The target is a DUF4298 domain-containing protein from Flavobacterium, or possibly one domain of it. Its binding site combines loop residues with neighbouring helices, and the binder is a nanobody (VHH).

Target sequence: MEKGDSTMTELIKLLELIKSKITADTDLMWTSYNSVEKLIAEIDLNSKLLENNNQQQSLGFFQHLFAPTGTFQEISMQNGWSDEYLKLASEFDTLYENLINKNL

Starting nanobody: QVQLQESGGGLVQPGGSLRLSCAASGSIFKLNKLGWYRQDPGKGRELVALINYGGRTLYAGSVKGRFTISRDNAKNTVYLEMSSLKPEDTAVYYCNARRPKDEGEPEVFWGQGTQVTVSS

A model of the two together, with the target as the first chain:
Amino acid sequence: MEKGDSTMTELIKLLELIKSKITADTDLMWTSYNSVEKLIAEIDLNSKLLENNNQQQSLGFFQHLFAPTGTFQEISMQNGWSDEYLKLASEFDTLYENLINKNL
Amino acid sequence: QVQLQESGGGLVQPGGSLRLSCAASGSIFKLNKLGWYRQDPGKGRELVALINYGGRTLYAGSVKGRFTISRDNAKNTVYLEMSSLKPEDTAVYYCNARRPKDEGEPEVFWGQGTQVTVSS
């Protein structure tokens, strides 16, 4: 089995877990998003693009959200799941590195 | 160009206090968010505290009630007053500033980091 296929499956699973933390009541005040619906829609669109070989732009989108200054750390802290987020962000960094190294 | 310089780190006993400072210079007008992050070896940078231009603040749960972020806009300086320090607060502390843009991602600026060590 190729590592990239397993890595993509794990990335999608990670994104689903993050998405499950984002509820209608999620506080976005410190982020650049003004609606949960828009955030979820962008996550869904970019997750679909990952599955359909439009990876580079979508990986950049998620890398931005997972950056230390990105939306996911900000909402996790505002909404009480920052410790879990830090573990997920570490997993994302590993998966991201594996994906970009495979494509080199 | 915005340049950030942290100071005030050091070695302190558990229960002690430190005040970190971050002086901003260069093209610094209207920096939208200022903050402190910390990093343990082998981990990502953890958000500790944010302050916006209007003075609203956000804190990580692990530091709320012990740490205070503030800014002095006249001096272009951000502070982190840390009290009741614990060994788990040991980390390199980084100052961060963000400048909003009309379109695209905000410009992000980092300081070089200052070590805080809490140990007997």

Numbering runs sequentially along each chain rather than following an antibody scheme. Both structures and binding changes are computed, with a score for the predicted interface standing in for laboratory measurement.

At the start, the nanobody's CDR2 residues L50, N52 and L58 gather around the target's loop residue W30. Its K33 and R98 form salt bridges with target E74, while its framework covers target P68, T69, Q73, M77 and L86. This design begins as the current lead. All substitutions are in the nanobody, and each mutant is built from the current lead and compared with it.

The mutant L50N/I51L, in CDR2, is far inferior by the score. L50 lies against target W30, which I51 only grazes, and the mutant has no reliably predicted pose. Putting a polar amide beside the tryptophan ring plausibly costs hydrophobic contact, though I51L may share the blame.

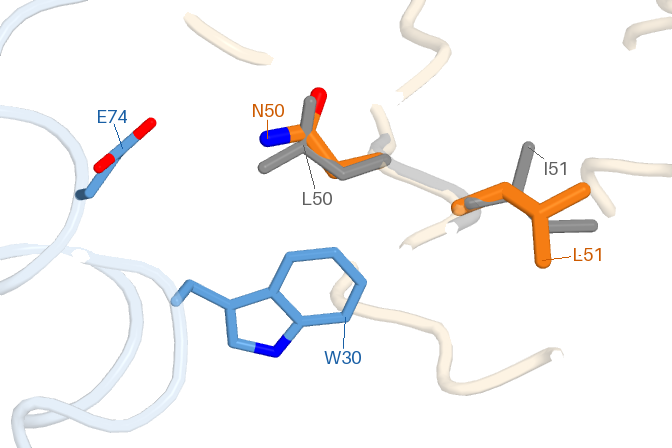
L50N/I51L laid onto the earlier pose near target W30 and E74, with old side chains gray, new ones orange and target residues blue. The close-ups each come from a single predicted structure, whose polar contacts are dashed; the text counts only contacts that most of the models share.

T57I/L58N also scores as greatly inferior. In the current lead, T57 brushes target W30 and L58 spans target W30, M77 and Q78. The mutant cannot be placed with confidence. Asparagine may suit this largely nonpolar patch poorly, but its effect is inseparable from that of the bulkier I57.

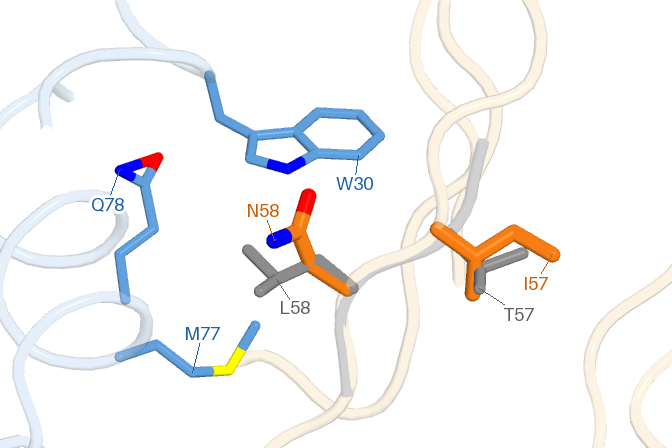
T57I/L58N laid onto the earlier pose, with target W30, M77 and Q78.

With K33Q/N96I, the result is far inferior. K33, in CDR1, rests on target W30, hydrogen-bonds to its backbone and pairs with target E74, whereas N96 in CDR3 hardly reaches target T69. No dependable pose emerges. Neutral glutamine cannot form a salt bridge, making K33Q a reasonable suspect.

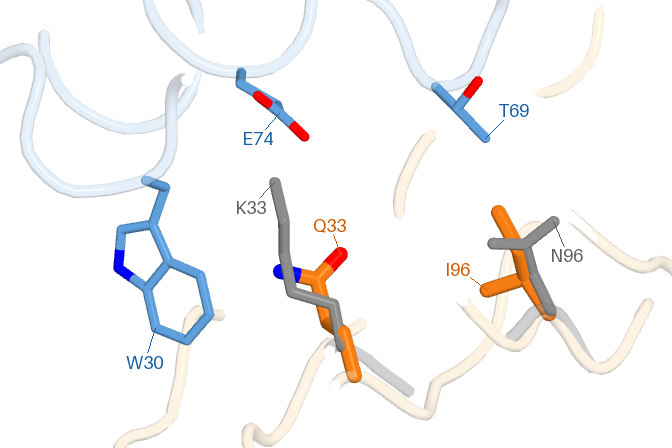
K33Q/N96I laid onto the earlier pose, with target W30, T69 and E74.

The score puts L58M/N96T far below the current lead, and its pose is uncertain. Methionine preserves the hydrophobic character that L58 offers target W30, M77 and Q78, so that property alone does not rescue this pair. Its greater length, or the branched threonine near target T69, could be responsible.

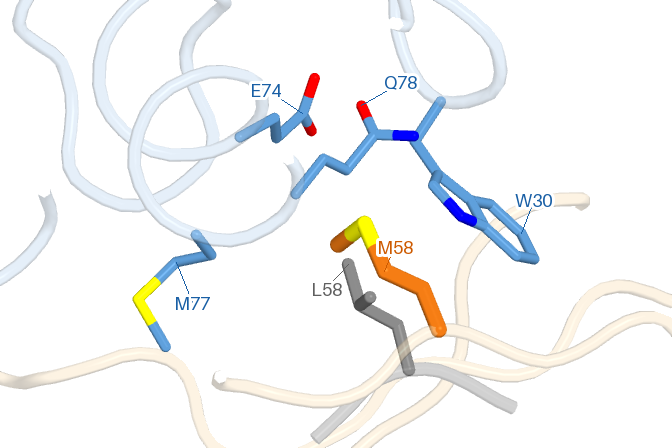
L58M with target W30, E74, M77 and Q78.

I51V/L58A is superior by the score and becomes the current lead. V51 grazes target W30 much as isoleucine does, while A58 keeps W30 but gives up target M77 and Q78. Three neighbours gain contacts: nanobody L47 with target E74, L50 with target M77, and R56 with target M29. A smaller side chain at 58 may let the surrounding surface settle closer, which would fit the poor showing of asparagine and methionine, although V51 could contribute.

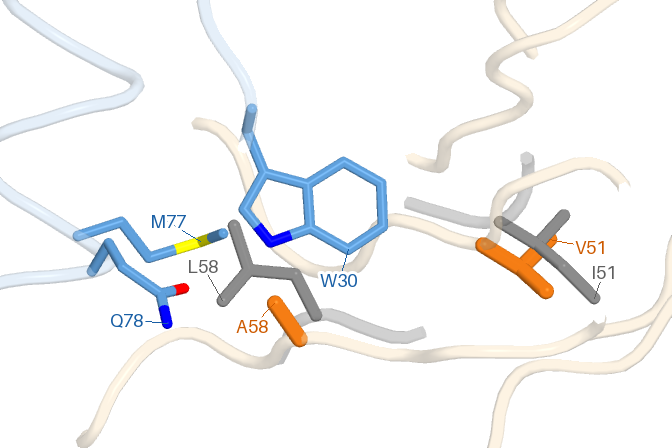
I51V/L58A with target W30, M77 and Q78.

L50I/R56Q, both in CDR2, proves inferior by a wide margin. Q56 still meets target M29, though without arginine's charge. I50 retains target W30 but loses target M77. Isoleucine branches closer to the backbone than leucine does, so its shape may prevent it from reaching both.

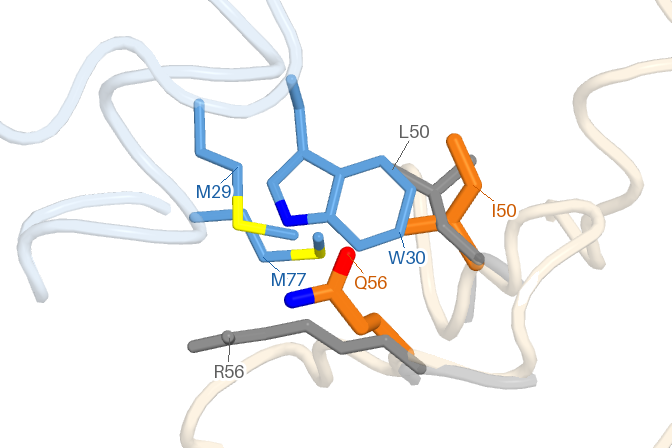
L50I/R56Q with target M29, W30 and M77.

For R56I/E105G, the score is again much inferior. In the current lead, R56 leans on target M29 and E105, in CDR3, on target H64. The mutant yields no trustworthy pose. Isoleucine shortens the reach at 56, and glycine removes a side chain while loosening the loop, so either could matter.

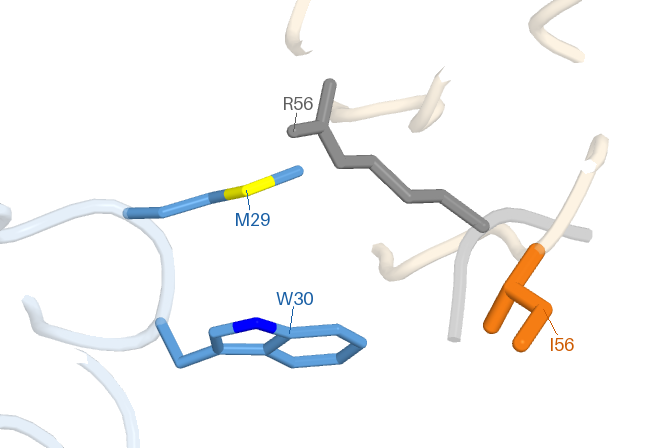
R56I beside target M29 and W30.

R56K/T57S comes out superior and takes over as the current lead. K56 maintains the contact with target M29, and S57 skims target W30 as threonine does, so the contacts do not explain the gain. Unlike glutamine or isoleucine, lysine keeps a long, positively charged side chain at 56, which may be why it is accepted.

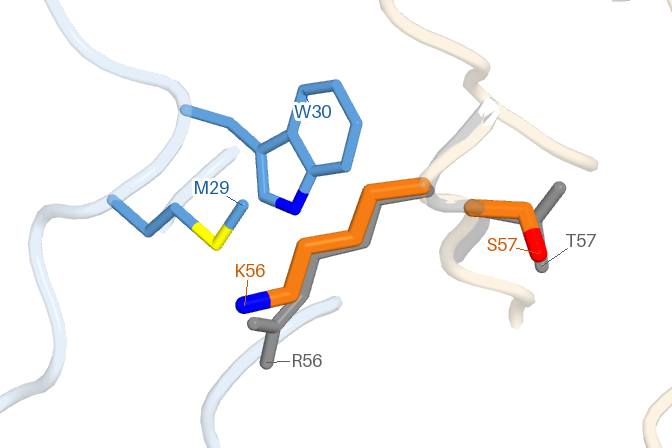
R56K/T57S beside target M29 and W30.

R98K/E105Q, in CDR3, is level with the current lead by the score and is not kept. Like arginine, K98 touches target T69, hydrogen-bonds to its backbone and forms a salt bridge with target E74. Q105 stays against target H64. Either basic residue seems to serve at 98, and the negative charge at 105 appears dispensable.

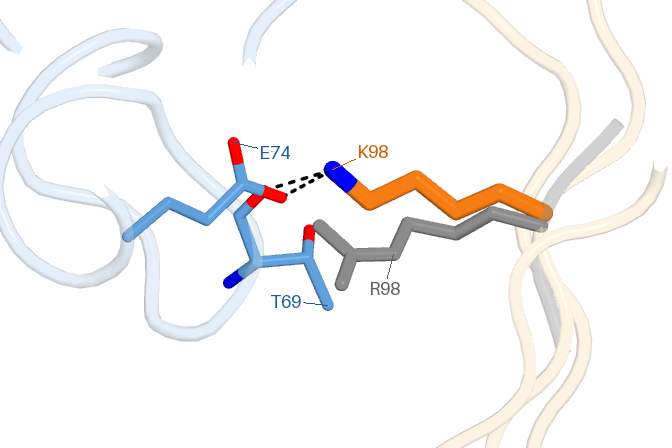
R98K with target T69 and E74.

N52H/N96R is markedly inferior. The current lead sets N52 against target W30 and N96 at the fringe of target T69, but the mutant's placement is unresolved. Both new side chains are larger, so crowding is possible. Every mutant altering 96 so far has fared badly, though always with a second substitution.

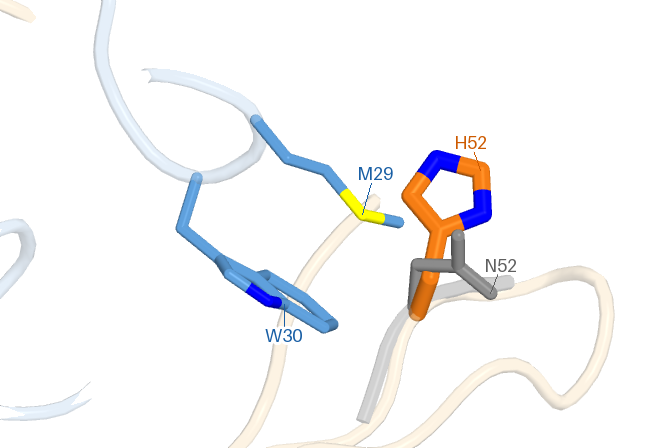
N52H laid onto the earlier pose, with target M29 and W30.

The score finds L50H/R98K about equal to the current lead, which stays. H50 contacts both target W30 and M77, and K98 again preserves the links to target T69 and E74, while nanobody W110 loses target P68. Histidine is fairly polar, so position 50 apparently need not be strictly hydrophobic. Its flat ring may cover this patch better than asparagine or isoleucine can.

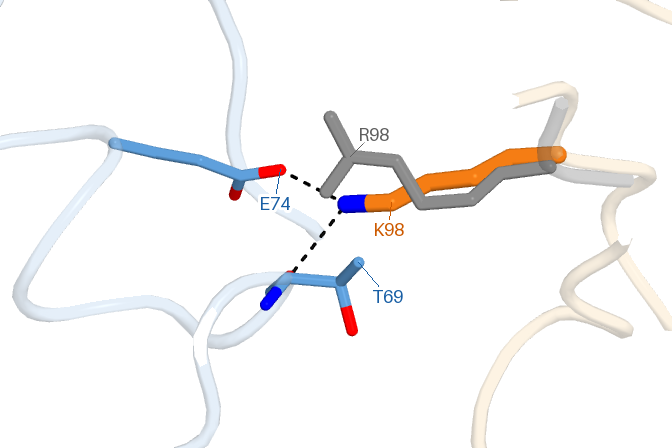
R98K beside target T69 and E74.

L31F/E105R is superior by the score, and both substitutions pass into the current lead. Position 31, in CDR1, has no consistent target contact as leucine or phenylalanine. R105 lies against target H64, as glutamate does. The charge reversal or a change in CDR1 shape might help, but the contacts do not reveal the cause.

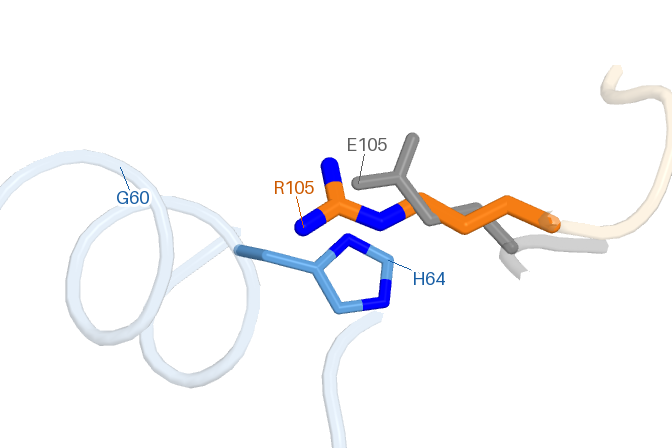
E105R near target G60 and H64.

L50I/R105K ranks as inferior. Once more I50 holds target W30 without reaching target M77, and K105 no longer holds target H64 steadily. Nanobody K33 also loses its packing against target W30, and nanobody A60 its contact with target M77. The repeated loss at 50 strengthens the case against isoleucine, while positive charge alone evidently does not secure the contact at 105.

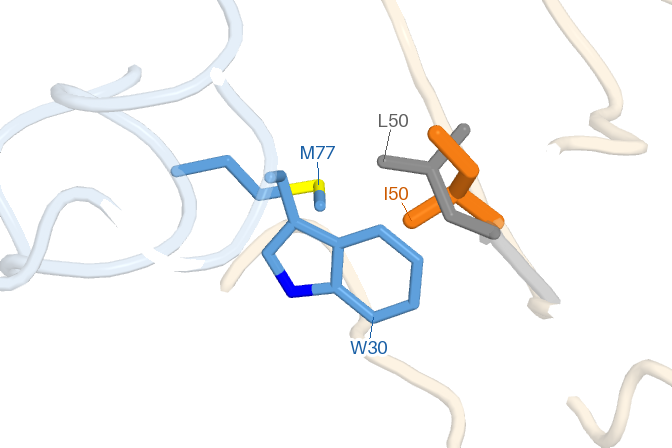
L50I with target W30 and M77.

K101I/R105Y, in CDR3, leaves the score essentially unchanged and is set aside. Neither residue at 101 engages the target consistently, and Y105 takes over the contact with target H64. Nanobody E46 also comes close to target D83, a potentially repulsive pairing. Tyrosine and arginine both end in broad, flat groups, which may matter more beside histidine than charge does.

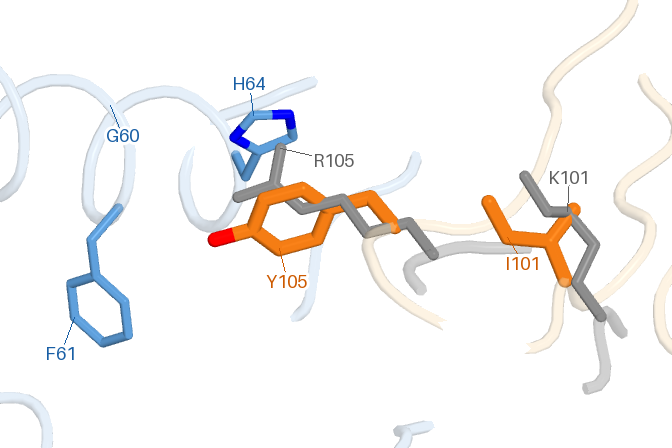
K101I/R105Y with target G60, F61 and H64.

By the score, N52S/R98Y is far inferior, and it has no credible pose. Serine offers target W30 less surface than N52 does. Tyrosine cannot reproduce the salt bridge from R98 to target E74 and may disturb the hydrogen bond to target T69. The tolerance of lysine suggests that charge matters at 98, but S52 remains a possible cause.

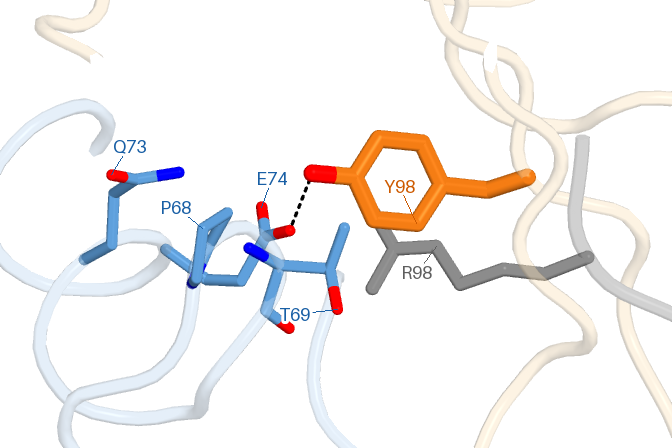
R98Y with target P68, T69, Q73 and E74.

K33T/R105Y scores as heavily inferior, with a pose too uncertain to read. Since Y105 is tolerated beside target H64 in the K101I mutant, suspicion falls on T33. Short, neutral threonine is unlikely to replace lysine's reach to the backbone of target W30, and it cannot form the salt bridge with target E74.

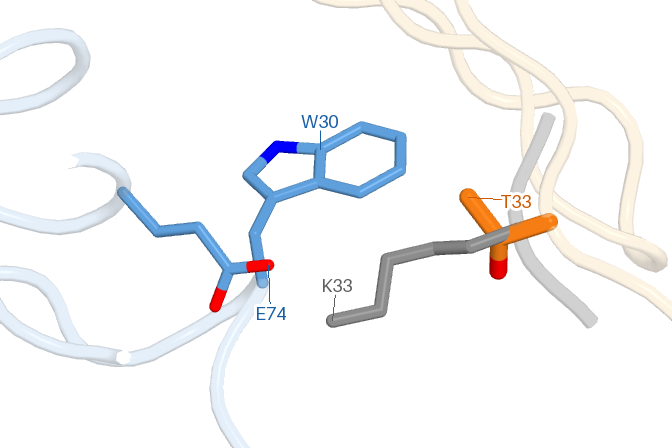
K33T laid onto the earlier pose, with target W30 and E74.

The best design overall is the current lead, carrying L31F/I51V/R56K/T57S/L58A/E105R. It is far superior to the starting nanobody by the score, and its interface is predicted with confidence.

Final nanobody: QVQLQESGGGLVQPGGSLRLSCAASGSIFKFNKLGWYRQDPGKGRELVALVNYGGKSAYAGSVKGRFTISRDNAKNTVYLEMSSLKPEDTAVYYCNARRPKDEGRPEVFWGQGTQVTVSS

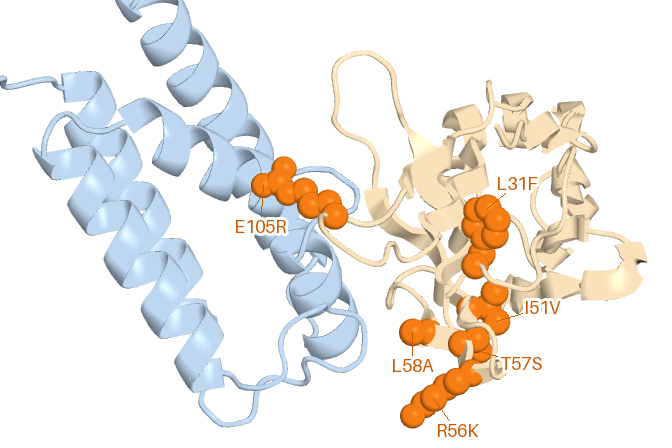
The whole final complex, with the target pale blue, the nanobody pale orange and side chains that differ from the start as orange spheres.

The predictions favor a binder that surrounds target W30 and supplies two positive partners for target E74: lysine at 33, and arginine or lysine at 98. In CDR2, they favor leucine or histidine at 50 to span target W30 and M77, asparagine at 52, a small residue at 58, and a long basic side chain at 56 beside target M29. At 105, arginine or tyrosine suits target H64. The nanobody's framework residues Y37, R45, E46, L47, A60 and W110 carry the rest of the modelled interface, including backbone hydrogen bonds from 45 and 47 to target Q73, though none is varied here.

The predictions argue against neutral residues at 33 or 98, isoleucine or asparagine at 50, larger side chains at 58, and replacing the asparagines at 52 and 96. Because every mutant carries two substitutions, these preferences are inferences, firmest where different pairings point the same way.